# Tuning a nanobody against an Acetobacteraceae methyltransferase

Target, a methyltransferase from Acetobacteraceae: MINSAEYWEKRYKRGRNSGSGSYGRLARFKADVINRVIAETRAASLMDFGCGDGNQLSLMTPLPYVGLDVSRTALAALRARFADQPLYRFLHPDDLPGNLRCDITVSGDVIYHLVEDEVFETYMEDLFQHALRFVVIYSSNHEEPYTGSHIRHRRFTDFIAARFPEWRRVLHIPNPYPWDPARKTETTFSDFHIFAAPAQAGAG

Starting nanobody, numbered sequentially along the chain: QVQLVESGGGLVQAGGSLRLSCAASGFTISDYNMAWYRQAPGKEREWVAAIRDDGDITKYADSVKGRFTISRDNAKNTVYLQMNSLKPEDTAVYYCYVFIDIVYWGQGTQVTVSA

In silico complex, binder last:
Amino acid sequence: MINSAEYWEKRYKRGRNSGSGSYGRLARFKADVINRVIAETRAASLMDFGCGDGNQLSLMTPLPYVGLDVSRTALAALRARFADQPLYRFLHPDDLPGNLRCDITVSGDVIYHLVEDEVFETYMEDLFQHALRFVVIYSSNHEEPYTGSHIRHRRFTDFIAARFPEWRRVLHIPNPYPWDPARKTETTFSDFHIFAAPAQAGAG
Amino acid sequence: QVQLVESGGGLVQAGGSLRLSCAASGFTISDYNMAWYRQAPGKEREWVAAIRDDGDITKYADSVKGRFTISRDNAKNTVYLQMNSLKPEDTAVYYCYVFIDIVYWGQGTQVTVSA
Repeated sequence: MINSAEYWEKRYKRGRNSGSGSYGRLARFKADVINRVIAETRAASLMDFGCGDGNQLSLMTPLPYVGLDVSRTALAALRARFADQPLYRFLHPDDLPGNLRCDITVSGDVIYHLVEDEVFETYMEDLFQHALRFVVIYSSNHEEPYTGSHIRHRRFTDFIAARFPEWRRVLHIPNPYPWDPARKTETTFSDFHIFAAPAQAGAG
Repeated sequence: QVQLVESGGGLVQAGGSLRLSCAASGFTISDYNMAWYRQAPGKEREWVAAIRDDGDITKYADSVKGRFTISRDNAKNTVYLQMNSLKPEDTAVYYCYVFIDIVYWGQGTQVTVSA
């Protein structure tokens, strides 16, 4: 069985980046949507669940930001890269205070890397628990037989409907670069799904 | 109770200087990153300057770089914004900011720069 955290830590220890989804036109599309959400909601803070090597962050509108990652190698590199950014904090999930919350939490191209059920469920609980107003997810959303690789596609919207029924999906934004296995670095199987907190519980 | 109280705003001629203060209570400023934002009439609130919790790391918006200086006095639990070479476009309400468990704002202090 693949350990998702060990997989990503080994990748970053070998000096590798976060993958093609964090670069080029795919990263620009993600940044355009996230930046528009920040602007339209007037979000004062954002928590990024799986911040990777920081290339995606470099494309975002600056705001108070908490970046989470399971790779201590990636976190060390992020702290060095953004040492002059007082608005940015980078934490391992083990160091995340239970009461730390942001207006928006973001999961970008992470969910399908969480192959273990318990890892996925804990991740989803934290993603929603730490959000005051919106949860923004960029991921595949379909079910396939799991083959034992480092990728497991899930219909995560079914999980959200069952576990967090008070949160409502308010937007679905399809990607403009539909998946083509012949063009892996330029195409994606992920769409945006944006969930809003219950009206009476907007701040938590 | 977290509280931020700004002072030091006022009317000043272009080219002049002001020093804003943000007195903090309910937390220790050296434990958190702190910042100044401003909001001009009819505009969105925008970031101006920030100071990191570990001391002397500071960052500034391009529009104020070289003219404004953020600093702090841990003994007084106070953050400052020194504003030099003021321009009419610096006219705004200035807000102190801290992110602890959630974002906290002060009440703001008005800065008006006349031509």

All structures and effects described here were predicted, and none came from binding measurements.

## CDR2 and CDR3 on the target surface

Mutant 1 changed Arg52 to Ser and Phe99 to Leu. In CDR2, Arg52 had hydrogen-bonded to the backbone of target Ala83 and rested on Pro86. In CDR3, Phe99 had touched target Ser45, Pro64, Val66, Leu100, Arg101 and Cys102. The mutant ranked higher than the start and became the current lead. Ser52 only grazed target Pro86 and Leu99 kept just target Leu100, so the contacts did not explain the gain.

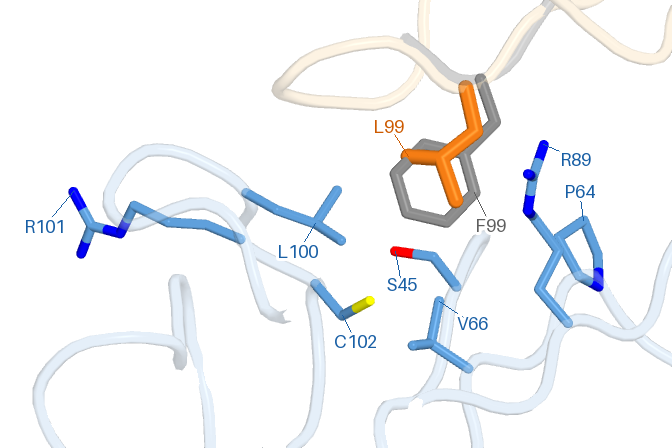
Phe99 to Leu, with the old side chain gray, the new one orange and target residues, including Ser45, Val66 and Leu100, blue. The close-ups each come from a single predicted structure, whose polar contacts are dashed; the text counts only contacts that most of the models share.

Mutant 2 changed Ile51 to Tyr and Lys59 to Gly in CDR2. Ile51 had brushed target Pro86, while Lys59 had lain along target Asp84, Gln85 and Pro86, forming a salt bridge with Asp84. It ranked lower than the current lead. No reliable pose emerged, but glycine could supply neither lysine's charge nor its long aliphatic stem, a plausible cost.

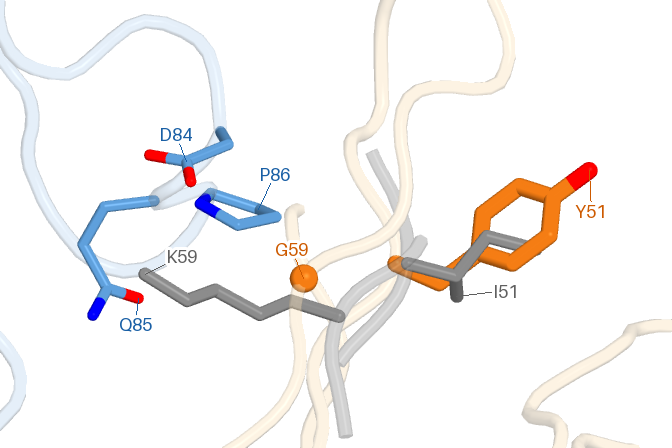
Lys59 to Gly and Ile51 to Tyr, beside target Asp84, Gln85 and Pro86.

Mutant 3 combined Asp31 to Gly in CDR1 with Ile57 to Thr in CDR2. Asp31 had made no lasting contact, and Ile57 had leaned on target Asp84 and Pro86. The pair was predicted to be helpful and was carried forward. Gly31 stayed clear of the target, Thr57 kept both partners, and framework Glu44 gained packing against target Arg42. A small polar side chain may have suited the acidic neighbor better, though neither substitution was tested alone.

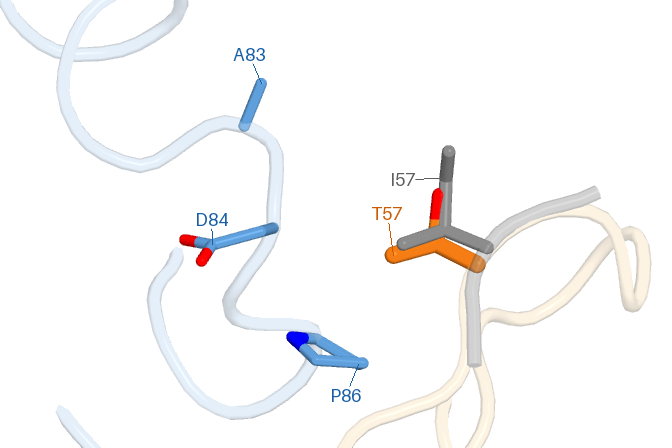
Ile57 to Thr, near target Ala83, Asp84 and Pro86.

Mutant 4 changed Ser52, which had scarcely reached target Pro86, back to Arg. It ranked far higher and became the current lead. Arg52 lay against target Pro86 and hydrogen-bonded to the backbone of Ala83 and Gln85, while binder Ala35 replaced Trp47 against target Leu87. Arginine's reach and multiple donor groups probably suited the loop's carbonyls. In hindsight, mutant 1 had likely improved despite losing this arginine.

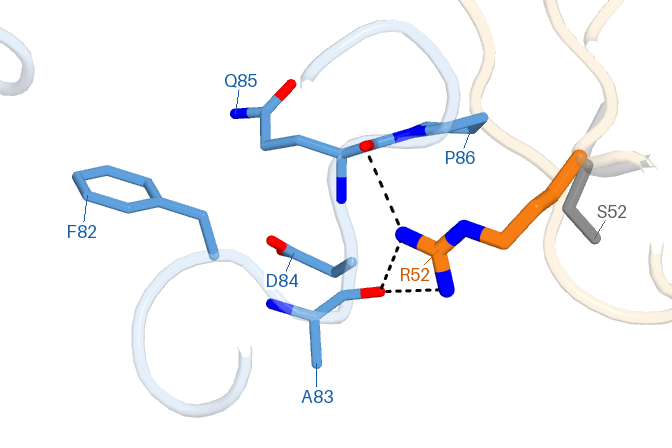
Ser52 to Arg, with the target stretch from Phe82 to Pro86.

## Around target Pro86, Ala44 and Asn99

Mutant 5 changed Ala50 to Gly and Asp101 to Val. Ala50, in CDR2, had sat against target Pro86 and Leu87. Asp101, in CDR3, had touched target Asn99 and shared a backbone-to-backbone hydrogen bond with target Arg101. The substitutions were predicted to destabilize the complex greatly, and the binder could not be placed with confidence. Glycine removed a packing methyl group and valine put a branched, nonpolar group at a polar site; either could have been responsible.

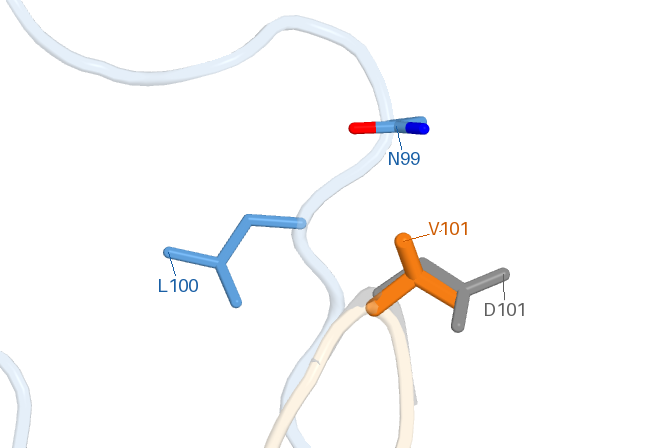
Asp101 to Val, next to target Asn99 and Leu100.

In mutant 6, CDR3 carried Tyr97 to Phe and Val103 to Ile. Tyr97 had hydrogen-bonded to the backbone of target Ala44 and rested on Pro64, and Val103 had also touched that alanine. This design ranked far lower, with no dependable pose. Phenylalanine lacked the hydroxyl for the hydrogen bond, although crowding by isoleucine was also possible.

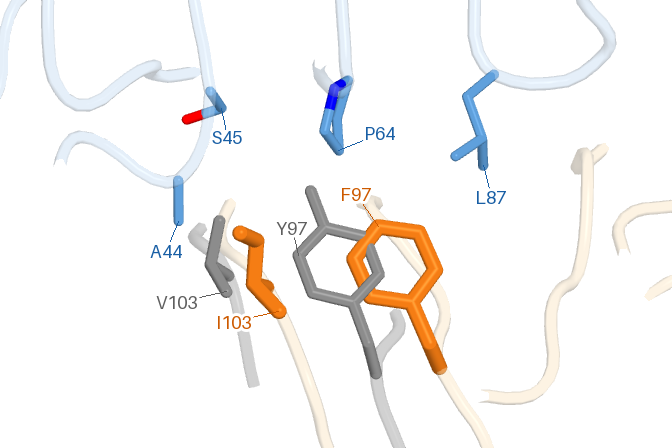
Tyr97 to Phe and Val103 to Ile, with target Ala44, Ser45, Pro64 and Leu87.

Mutant 7 changed Ala50 to Tyr and Arg52 to Phe. Ala50 had contacted target Pro86 and Leu87, and Arg52 had bonded to the same loop's backbone. The combination was predicted to be very harmful and left the binding mode uncertain. Tyrosine may have been too large for alanine's space, and a phenyl ring could not replace arginine's hydrogen bonds.

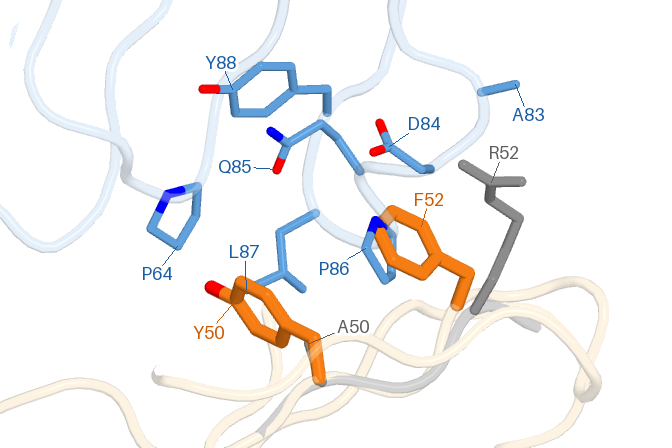
Ala50 to Tyr and Arg52 to Phe, overlaid on the current lead's pose near target Pro64 and Ala83 through Tyr88.

Mutant 8 paired Lys59 to Thr with Tyr97 to His. The old residues had provided the salt bridge to target Asp84 and the hydrogen bond to target Ala44, respectively. It ranked far below the current lead and gave no trustworthy pose. Threonine carried no charge, and histidine was perhaps too short to reach where the tyrosine hydroxyl had.

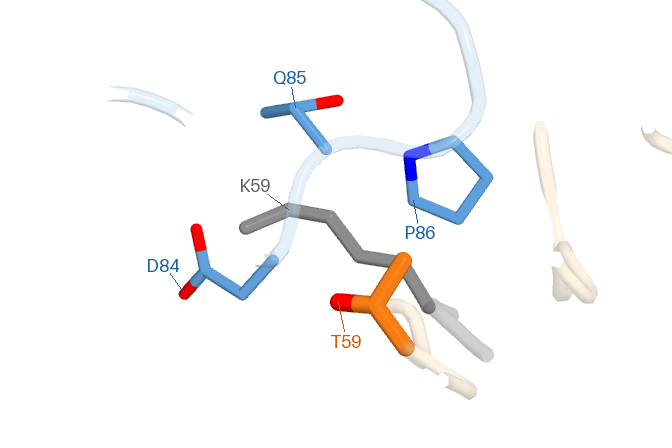
Lys59 to Thr, alongside target Asp84, Gln85 and Pro86.

Mutant 9 changed Tyr97 to Phe and Val103 to Met, replacing both partners of target Ala44. Strong destabilization was predicted, again without a settled pose. Every mutant lacking Tyr97 had fared badly, which suggested a role for its hydroxyl, but each had also carried a second substitution.

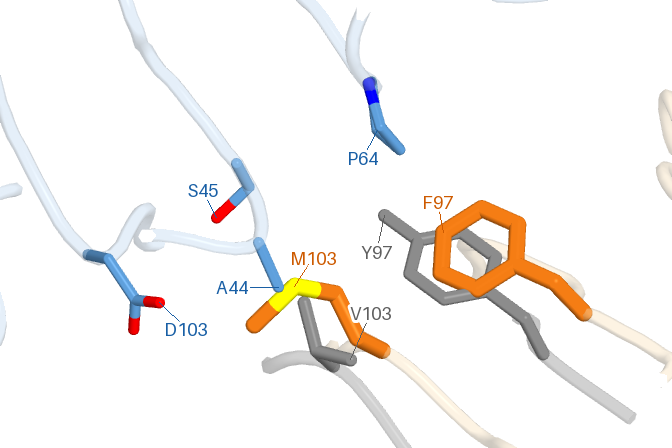
Val103 to Met and Tyr97 to Phe, with target Ala44, Ser45, Pro64 and Asp103.

## CDR1 and the CDR3 edge

Mutant 10 changed Thr28 to Ser at a CDR1 position with no persistent target contact. The substitution was predicted to be harmless but no improvement, so Thr28 stayed. Ser28 also lay off the interface, which probably explained the indifference.

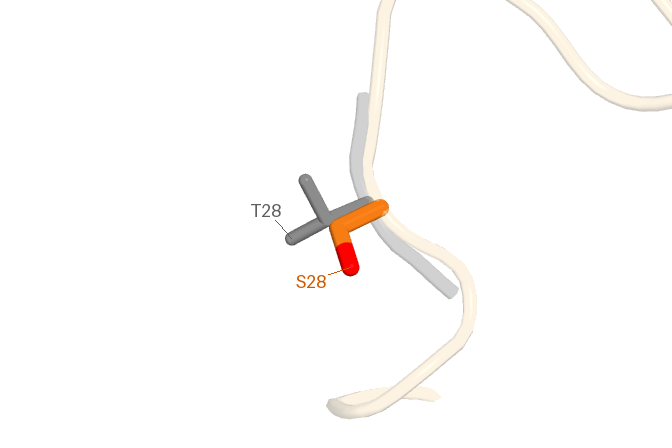
Thr28 to Ser, with no target residue near enough to draw.

Mutant 11 changed Asn33 to Ser in CDR1 and Ile102 to Met in CDR3. Asn33 had pressed against target Pro86 and hydrogen-bonded to its backbone, while Ile102 had rested on target Leu132. It ranked higher, and both substitutions entered the current lead. Ser33 kept the hydrogen bond, Met102 only skimmed target Arg101 and Leu132, and binder Leu99 gained contact with target Ser45. Serine may have offered the same bond with less bulk, but its share of the gain was unresolved.

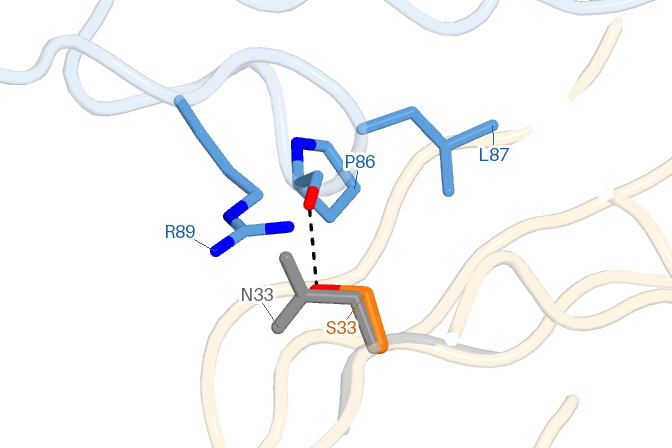
Asn33 to Ser, near target Pro86, Leu87 and Arg89.

## The CDRs against the target's Pro86 and Leu100 loops

Mutant 12 changed Arg52 to Phe and Met102 to Gln. Arg52 had bonded to the backbone of target Ala83 and Gln85, whereas Met102 had made only glancing contacts. The mutant ranked far lower, and its placement was unreliable. Given mutant 4, losing arginine seemed the likelier cause.

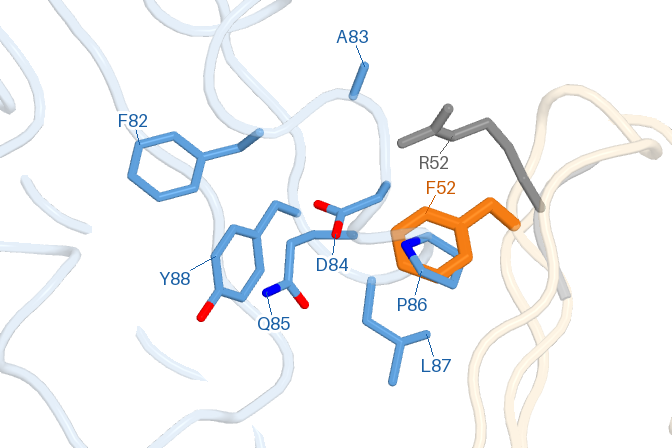
Arg52 to Phe, superimposed on the current lead's pose beside target Phe82 through Tyr88.

Mutant 13 combined Asp53 to Glu with Leu99 to Phe. Asp53, in CDR2, had had no regular partner, and Leu99 had touched target Ser45 and Leu100. The pair was predicted to be very harmful. Glu53 remained unengaged and Phe99 added target Val66 and Cys102, but binder Tyr97 lost its hydrogen bond to target Ala44. That bond had also been absent with Phe99 in the starting design, so the ring may have gained packing at Tyr97's expense.

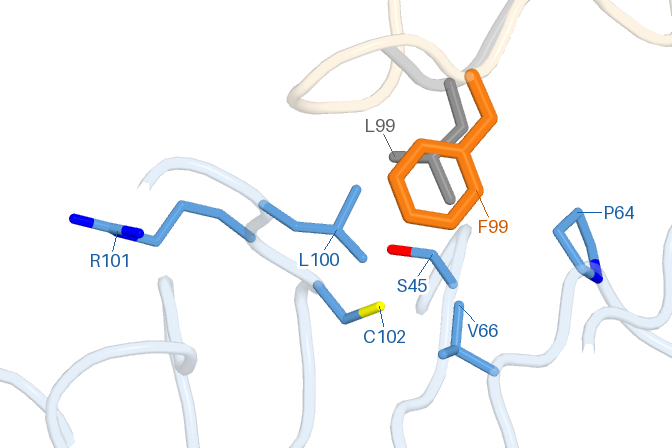
Leu99 to Phe, among target Ser45, Pro64, Val66, Leu100, Arg101 and Cys102.

Mutant 14 changed Thr57 to Ser and Thr58 to Val in CDR2. Thr57 had lain against target Asp84 and Pro86, and Thr58 had just brushed that proline. It ranked lower. Ser57 traded the packing for a hydrogen bond to the backbone of target Ala83, while Val58 remained marginal. The new bond perhaps failed to repay the loss of threonine's methyl group.

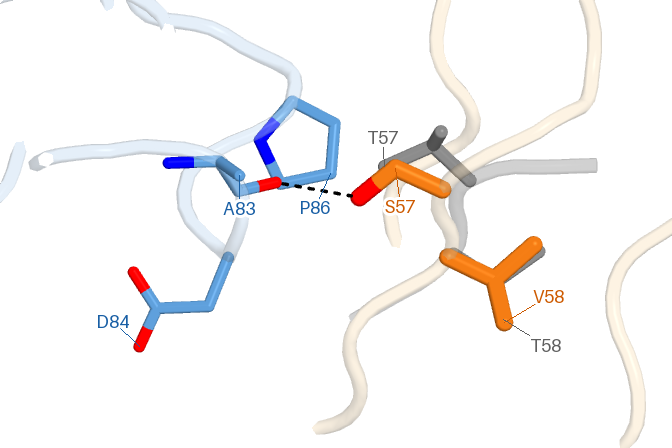
Thr57 to Ser and Thr58 to Val, with target Ala83, Asp84 and Pro86.

Mutant 15 changed Ser33 to Asp and Met102 to Leu. Ser33 had hydrogen-bonded to the backbone of target Pro86, and Met102 had grazed target Arg101 and Leu132. The pair was predicted to destabilize the complex greatly, and no credible pose resulted. Unlike asparagine or serine, charged aspartate could not donate a hydrogen bond to the proline's carbonyl, a possible reason.

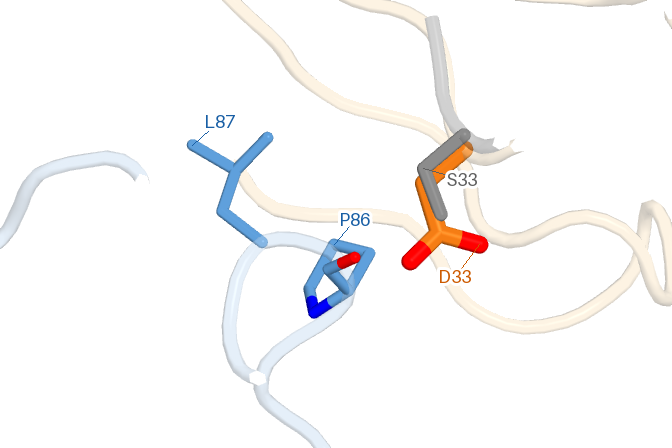
Ser33 to Asp, beside target Pro86 and Leu87.

## The whole interface

Mutant 11 was the best design overall and ranked far higher than the start. It carried Asp31 to Gly, Asn33 to Ser, Ile57 to Thr, Phe99 to Leu and Ile102 to Met, with Arg52 restored.

Final sequence: QVQLVESGGGLVQAGGSLRLSCAASGFTISGYSMAWYRQAPGKEREWVAAIRDDGDTTKYADSVKGRFTISRDNAKNTVYLQMNSLKPEDTAVYYCYVLIDMVYWGQGTQVTVSA

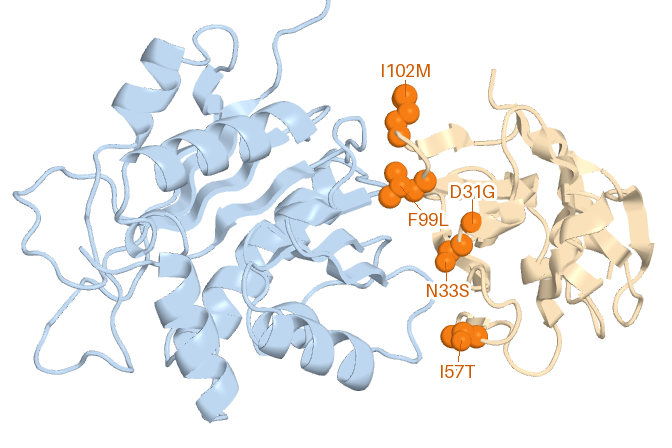
The final complex, with the target pale blue, the binder pale orange and side chains that differ from the start as orange spheres.

At the target loop from Ala83 to Leu87, the predictions favored hydrogen-bond donors at binder positions 52 and 33, with the clearest evidence for Arg52. They also favored a positive Lys59 opposite target Asp84, and compact Ala50 and Thr57 against target Pro86.

In CDR3, the favored arrangement had Tyr97 bonded to target Ala44 with Val103 alongside, a moderately sized Leu99 on target Leu100, and the backbone of Asp101 paired with target Arg101. Framework Glu44 added a salt bridge to target Arg42.

The predictions argued against aromatic rings at binder positions 50, 52 and 99, an acid at 33, and replacing Lys59 or Tyr97, although these warnings all came from paired substitutions. Well-placed polar groups appeared to matter more than added bulk.